Client: What chemical problem does this site on the Gammaproteobacteria ABC transporter ATP-binding protein pose for a nanobody?

Consultant: It mixes exposed aromatic rings with polar and charged groups, so a binder must cover greasy surface without stranding hydrogen-bonding partners. All structures and binding outcomes here are computed predictions, not measurements.

Client: The target sequence is: MKKIINHTLLMFLLFVSKSSFAADTYISGKLVDITSVQQGLLIRIEGYQVPTTCPNPHNWGWMLIPEENKTMISVALAMWTQGKTNATIYTSGTKSGFCQVEQYDPHH

The starting nanobody, numbered sequentially rather than by an antibody scheme, is: QVQLQESGGGLVQAGGSLRLSCVASGRSISTDANVWFRQAPGKERKFVAAILNGSPSYAESVKGRFTISRDNAKNTVHLQMNSLKPEDTAVYYCHSEDLNTDAEYWGKGTQVTVSS

Co-folded model of the target and the binder:
């Protein structure tokens, strides 16, 4: 037990480090869908994944850029219309049951 | 008085097809998230399919076999179920989520039974 715990502790420390990364508030991917609602712009990436800290009801993958964040919505739409949809999406909290986008960081 | 009324359930042989309909009255559902759930006796209610502004989502177990659609003119959501399996046997519930008010509406359910 104790010696297994020592090897398990090393593996556990490595897993704990990876588990700490599993609590990330961001995800990178390619936007595949957008749609608007009164609360803002809904976006989702290929695979319909969200950051591990986010709710993902029905695995549908929607994340919300709130309506008041007009600059971020404009950046997402500008990149969307150009087909430049790879991005890292940072989230904080929820709004209307969706994970709320804090930063949209396009990669091109 | 908002009501959701499911229809189209019944008994079908494995490999068969059914088309469920959910007619809403008392409000428009066109801006809602419309969802089908199913529940087998003694089991948790499970997500089947959702549609939001024409964008569908499916549970992995039904992808490629089921198709959700919405007819806004008729205020109706459909679930086309093909290649039915015995494990699809459940009560199917229509659900509508008003994203603006957080209100949720449920139908009474329709039984789908798939025999071997």
């Amino acid at each position: 037990m104790k010696k297994i715990i020592n090897h398990t502790l090393l593996m556990f420390l490595l897993f704990v480090s990876k588990s700490s990364f599993a609590a990330d508030t961001y995800i990178s991917g390619k936007l595949v869908d957008i749609t608007s609602v009164q609360q803002g712009l809904l976006i989702r990436i290929e695979g319909y994944q969200v950051p591990t800290t986010c709710p993902n009801p029905h695995n549908w993958g929607w994340m919300l850029i709130p309506e008041e964040n007009k600059t971020m919505i404009s950046v997402a739409l500008a990149m969307w219309t150009q087909g430049k949809t790879n991005a890292t999406i940072y989230t904080s909290g929820t709004k209307s049951g969706f994970c709320q986008v804090e930063q949209y960081d396009p990669h091109h | 008085q908002v009501q959701l009324q499911e229809s189209g359930g019944g008994l079908v042989q494995a490999g068969g097809s059914l088309r469920l309909s959910c007619v809403a009255s008392g409000r428009s559902i066109s801006t809602d998230a419309n969802v089908w759930f199913r529940q087998a006796p003694g089991k948790e209610r499970k997500f089947v399919a959702a549609i939001l502004n024409g964008s569908p989502s499916y549970a992995e177990s039904v992808k490629g076999r089921f198709t959700i659609s919405r007819d806004n003119a008729k205020n109706t959501v459909h679930l086309q179920m093909n290649s039915l399996k015995p494990e699809d046997t459940a009560v199917y519930y229509c659900h509508s989520e008003d994203l603006n008010t957080d209100a949720e509406y449920w139908g009474k359910g329709t039984q789908v039974t798939v025999s071997s």

Assess whether the nanobody swap L52->P damages binding.

Consultant: It does; predicted binding suffers badly. Leucine 52, in CDR2, rests against the target's L42 and W62, while the proline variant finds no reliable binding position. Proline may both shorten that hydrophobic reach and distort the backbone.

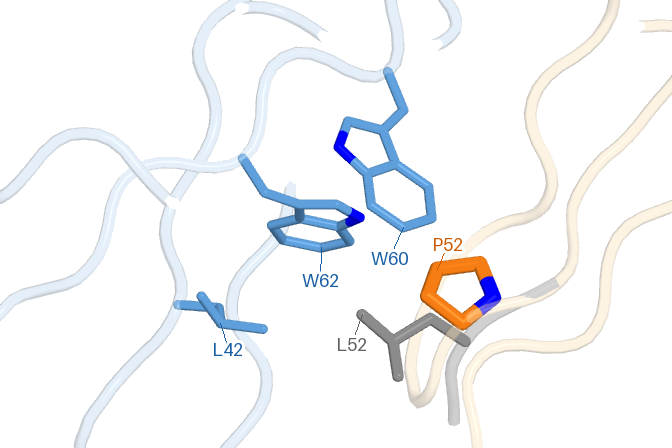
L52->P overlaid on the earlier pose near target L42, W60 and W62, with the old side chain gray, the new one orange and target residues blue. These views use one predicted model apiece and draw its polar contacts as dashes; a bond that most other predictions lack is treated as absent in the text.

Client: What does L52->W + S55->T + L99->F do to binding?

Consultant: It sharply weakens predicted binding, leaving no dependable pose. Originally, CDR2's S55 joins L52 against the target's W62, while CDR3's L99 meets target F98 and bonds to Q39 through its backbone. All three swaps add bulk, but none can be blamed individually.

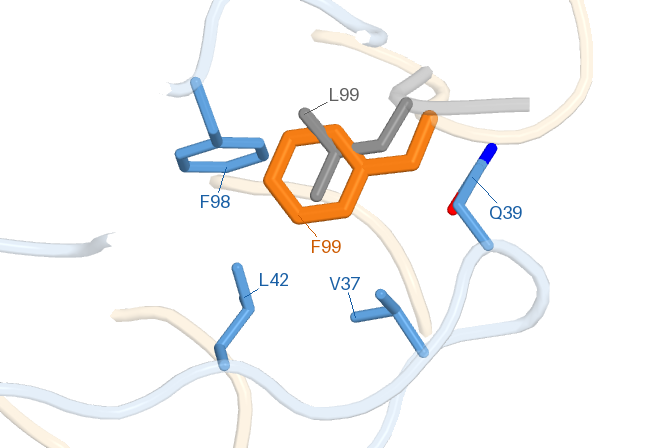
L99->F overlaid on the earlier pose near target V37, Q39, L42 and F98.

Client: Would L52->F alone be considered affinity-maturing?

Consultant: No, it greatly erodes predicted affinity, and no convincing complex forms. Phenylalanine is hydrophobic too, but its rigid ring probably cannot fit where leucine meets the target's L42 and W62.

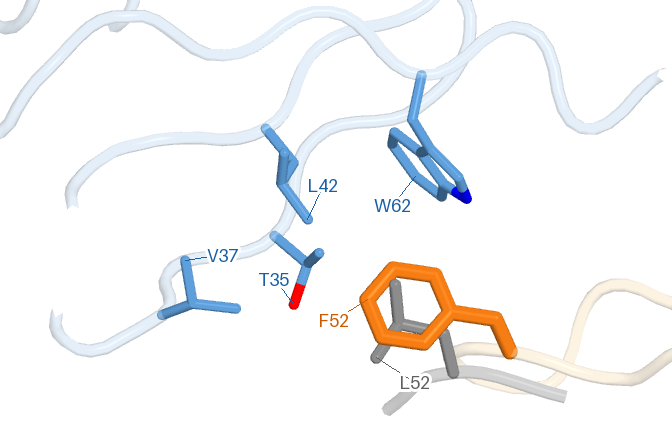
L52->F with target T35, V37, L42 and W62.

Client: What would you expect from N53->G?

Consultant: Expect stronger binding; this becomes the current lead. The CDR2 asparagine hydrogen-bonds to the target's T35 and S36 backbone, whereas glycine only grazes T35. However, binder L52 gains contact with target W60 and F98, suggesting that a more flexible loop settles better onto the aromatics.

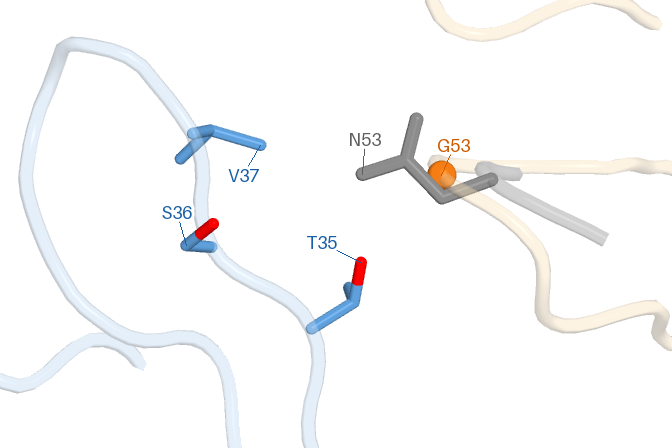
N53->G with target T35, S36 and V37.

Client: Up, down or flat: how does S55->Y affect binding?

Consultant: Far down, in the prediction. The lead's serine hydrogen-bonds to target D33 and touches W62. Tyrosine lies against D33, T35 and W62 and bonds to the I34 backbone, and binder N100 gains contact with target Q38. But the D33 bond disappears and binder L52 leaves target F98, so the ring may displace the loop.

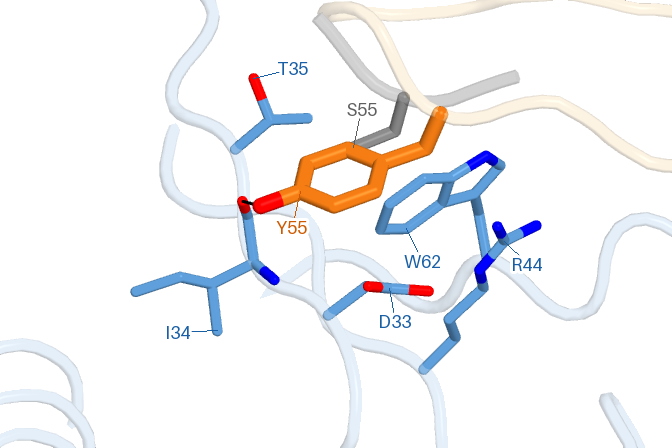
S55->Y with target D33, I34, T35, R44 and W62.

Client: Assess whether S57->G damages binding.

Consultant: It does, severely, leaving no trustworthy predicted pose. This CDR2 serine hydrogen-bonds to the target's R44 and rests on W60. Glycine has no side chain for either job.

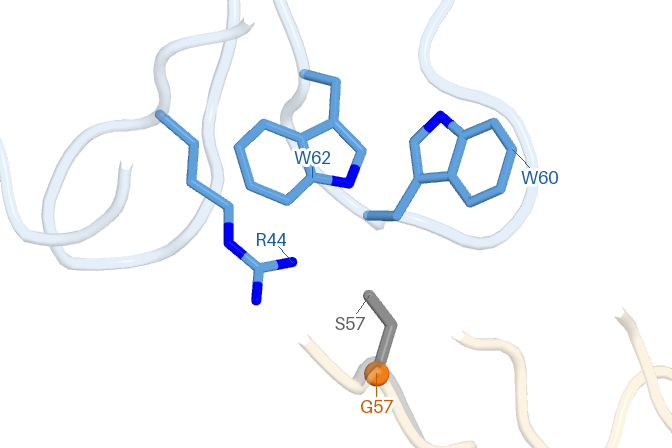
S57->G overlaid on the earlier pose near target R44, W60 and W62.

Client: What does T31->D do?

Consultant: It strengthens predicted binding and joins N53->G in the current lead. The CDR1 threonine has no consistent target contact, while aspartate touches and hydrogen-bonds to target Q38, whose amide suits a carboxylate. Binder S55 and the G54 backbone also gain contact with target T35.

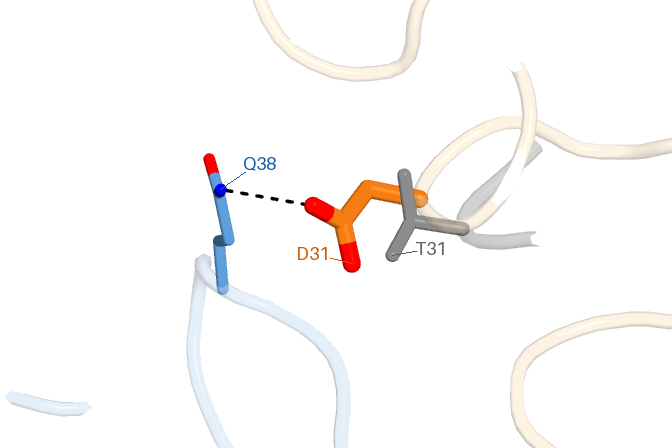
T31->D with target Q38.

Client: Would S57->D count as affinity-maturing?

Consultant: No, predicted affinity falls steeply. Aspartate turns serine's hydrogen bond with target R44 into a salt bridge and still touches W60. Yet binder S55 loses its bond to target D33, and the binder's P56 backbone loses its bond to R44. The charge pair apparently comes at the surrounding network's expense.

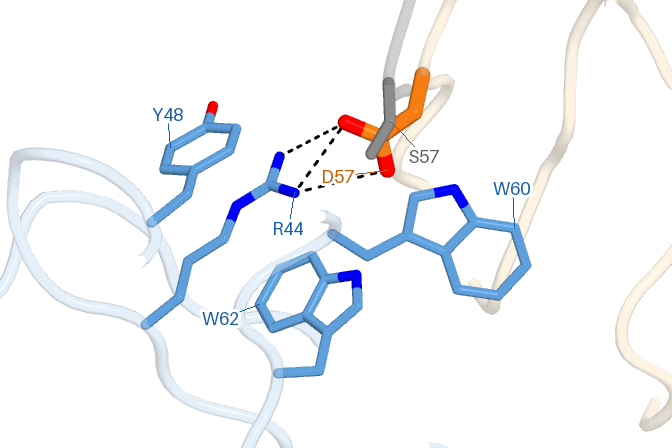
S57->D with target R44, Y48, W60 and W62.

Client: What would you expect from L52->V?

Consultant: Expect stronger binding, and the current lead takes this swap too. Valine keeps leucine's contacts with target L42 and W60 and trades F98 for W62. Binder S55 loses its bond to target D33, so the compact hydrophobe presumably fits well enough to compensate.

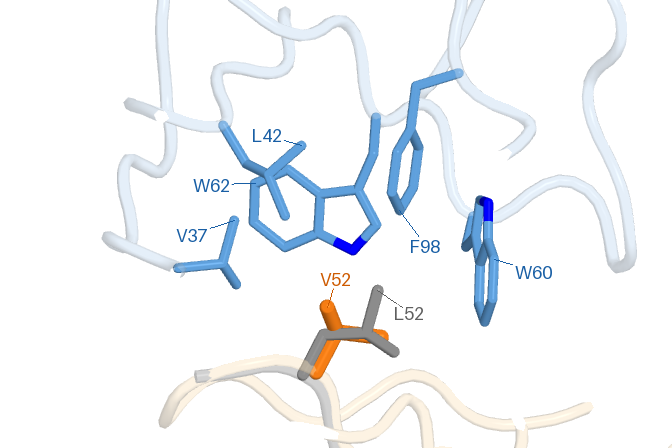
L52->V with target V37, L42, W60, W62 and F98.

Client: Up, down or flat for S55->V?

Consultant: Steeply down, with no credible modelled complex. Serine sits against target T35 and W62, near D33. Valine branches close to the backbone and has no polar group, either of which could be awkward there.

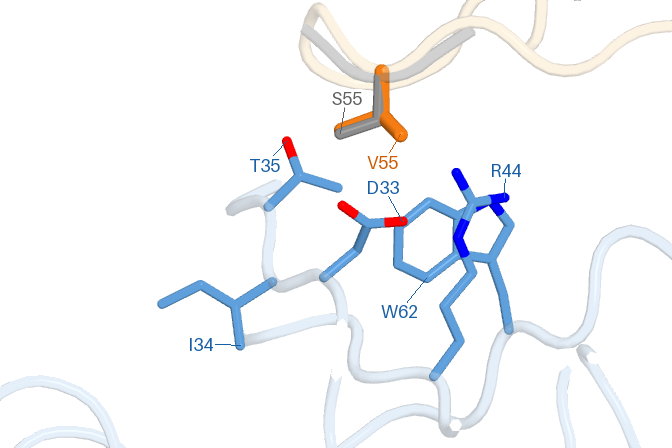
S55->V overlaid on the earlier pose near target D33, I34, T35, R44 and W62.

Client: Assess whether G53->D damages binding.

Consultant: It does; predicted binding suffers greatly and the pose becomes uncertain. Glycine skims the target's T35, S36 and V37. Aspartate may crowd that strand and bury a charge without a partner.

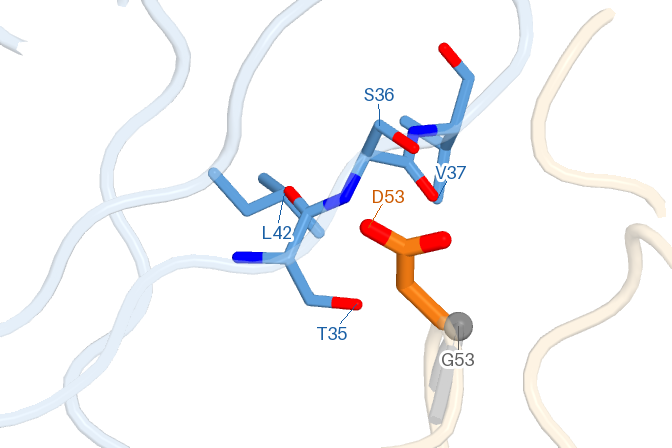
G53->D overlaid on the earlier pose near target T35, S36, V37 and L42.

Client: What does S57->G do now that the lead carries D31 and V52?

Consultant: It again weakens predicted binding greatly. Serine's bond to target R44 vanishes, and glycine makes no lasting contact. The intervening swaps evidently do not make that bond dispensable.

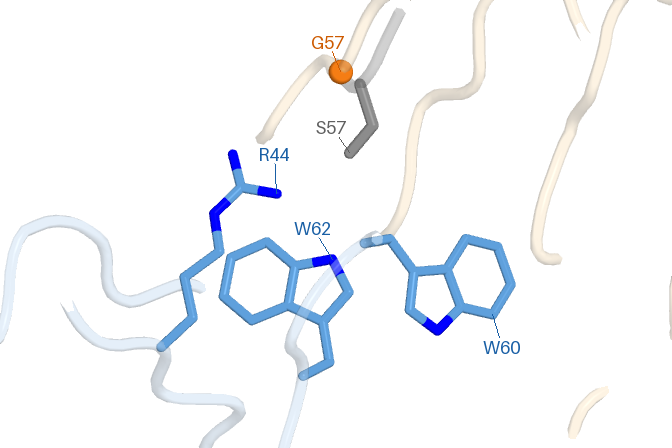
S57->G with target R44, W60 and W62.

Client: Would L99->N be considered affinity-maturing?

Consultant: No, predicted affinity drops heavily, and no stable pose emerges. In this lead, leucine leans on target F98 and bonds to S96 through its backbone. Asparagine is similar in size but polar, which suggests that hydrophobic contact matters here.

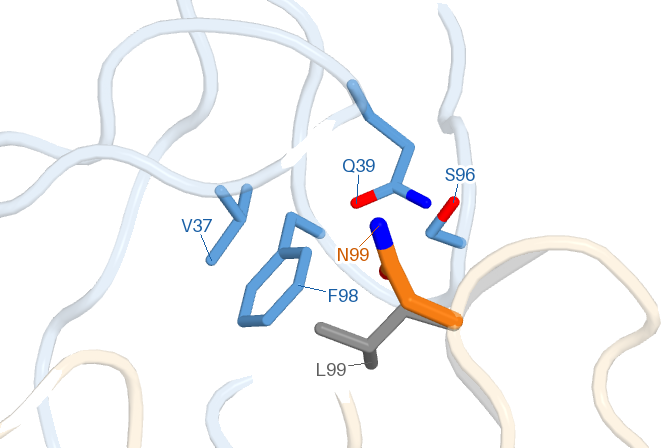
L99->N overlaid on the earlier pose near target V37, Q39, S96 and F98.

Client: What would you expect from S55->K?

Consultant: Expect roughly unchanged binding, so the lead keeps serine. Lysine retains the contacts with target T35 and W62 and adds a salt bridge to D33, while the backbone bond to T35 shifts from binder G54 to G53. Desolvating and ordering the lysine may cancel the bridge's benefit.

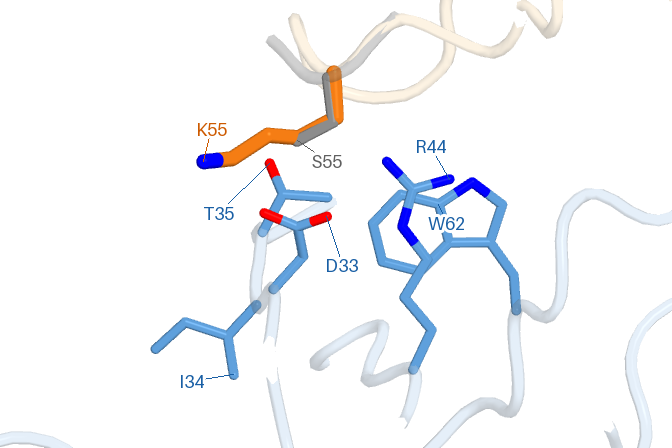
S55->K with target D33, I34, T35, R44 and W62.

Client: Up, down or flat for G53->L?

Consultant: Far down, with no reliable predicted pose. Where glycine brushes target T35, S36 and V37, leucine probably intrudes. Size alone is not the explanation, since the starting asparagine fits, though perhaps only because it hydrogen-bonds to the strand.

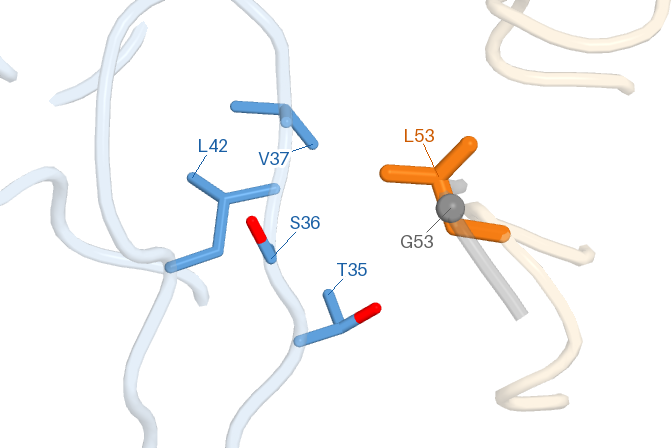
G53->L overlaid on the earlier pose near target T35, S36, V37 and L42.

Client: Assess whether S57->L damages binding.

Consultant: It does; predicted binding is much poorer. Leucine reaches the target's Y48, H58 and W60 but forfeits serine's bond to R44. Extra contact with rings seems a poor substitute for the hydroxyl.

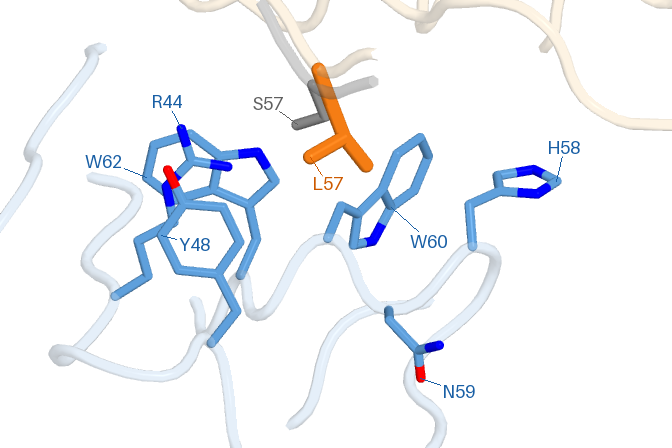
S57->L with target R44, Y48, H58, N59, W60 and W62.

Client: What does G54->A + S57->T + D102->L do?

Consultant: It strengthens predicted binding and becomes the current lead. Alanine preserves the backbone bond to target T35. Threonine keeps the R44 bond and adds contact with W60, plausibly through its methyl group. In CDR3, leucine settles against target S96, where aspartate only brushed S96 and G97. Binder S55 also regains its bond to target D33. The credit belongs to the set.

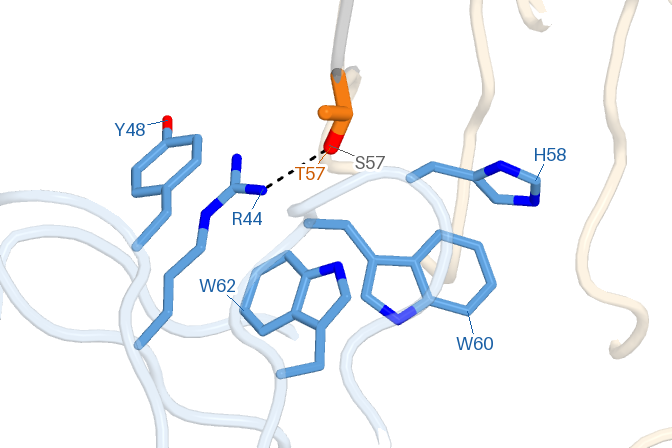
S57->T with target R44, Y48, H58, W60 and W62.

Client: Would L99->W be considered affinity-maturing?

Consultant: No, it greatly erodes predicted affinity. Leucine now touches target V37, S96 and F98, with a backbone bond to S96. Tryptophan retains only F98, and binder V52 loses target L42, so the larger ring may wedge the surfaces apart.

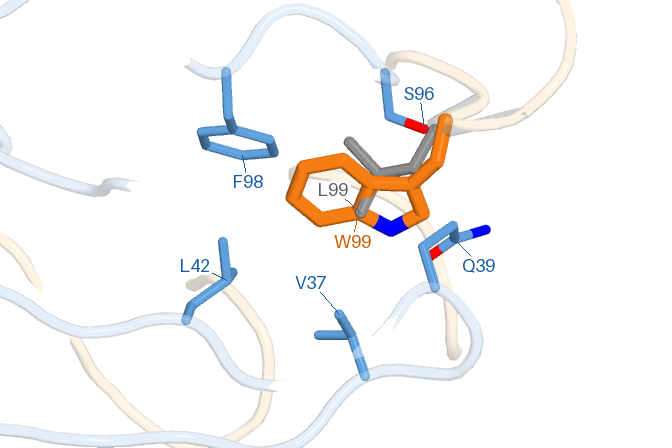
L99->W with target V37, Q39, L42, S96 and F98.

Client: Which design is best overall?

Consultant: The one carrying T31->D + L52->V + N53->G + G54->A + S57->T + D102->L. It has a confidently modelled interface and far better predicted binding than the start.

Its sequence is: QVQLQESGGGLVQAGGSLRLSCVASGRSISDDANVWFRQAPGKERKFVAAIVGASPTYAESVKGRFTISRDNAKNTVHLQMNSLKPEDTAVYYCHSEDLNTLAEYWGKGTQVTVSS

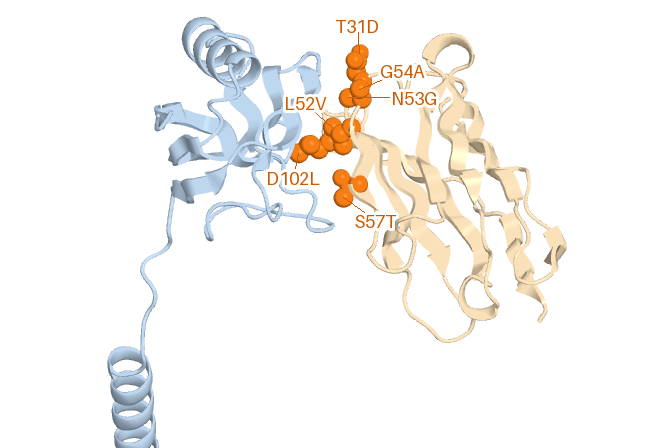
The final complex, with the target pale blue, the binder pale orange and side chains that differ from the start as orange spheres.

Client: So what does this target want from a binder?

Consultant: The predictions favor a close-fitting CDR2: a compact aliphatic residue at 52 against target L42, W60 and W62, glycine at 53, and a small hydroxyl side chain at 57 for target R44. At 55, serine or flexible lysine suits the area around target D33. They also favor leucine at binder 99 against target F98, and aspartate at binder 31 beside target Q38.

A54 and L102 are supported only in combination with T57. Other modelled contacts are untested by swaps: binder F37 and F47 on target H58, binder A33 and A50 on target W60, and binder N100 with target Q39.

The predictions argue against proline or aromatics at 52, aspartate or leucine at 53, valine or tyrosine at 55, losing the hydroxyl at 57, and asparagine or tryptophan at 99. Added bulk or a new salt bridge is no assurance of better predicted binding, especially when neighboring contacts are lost.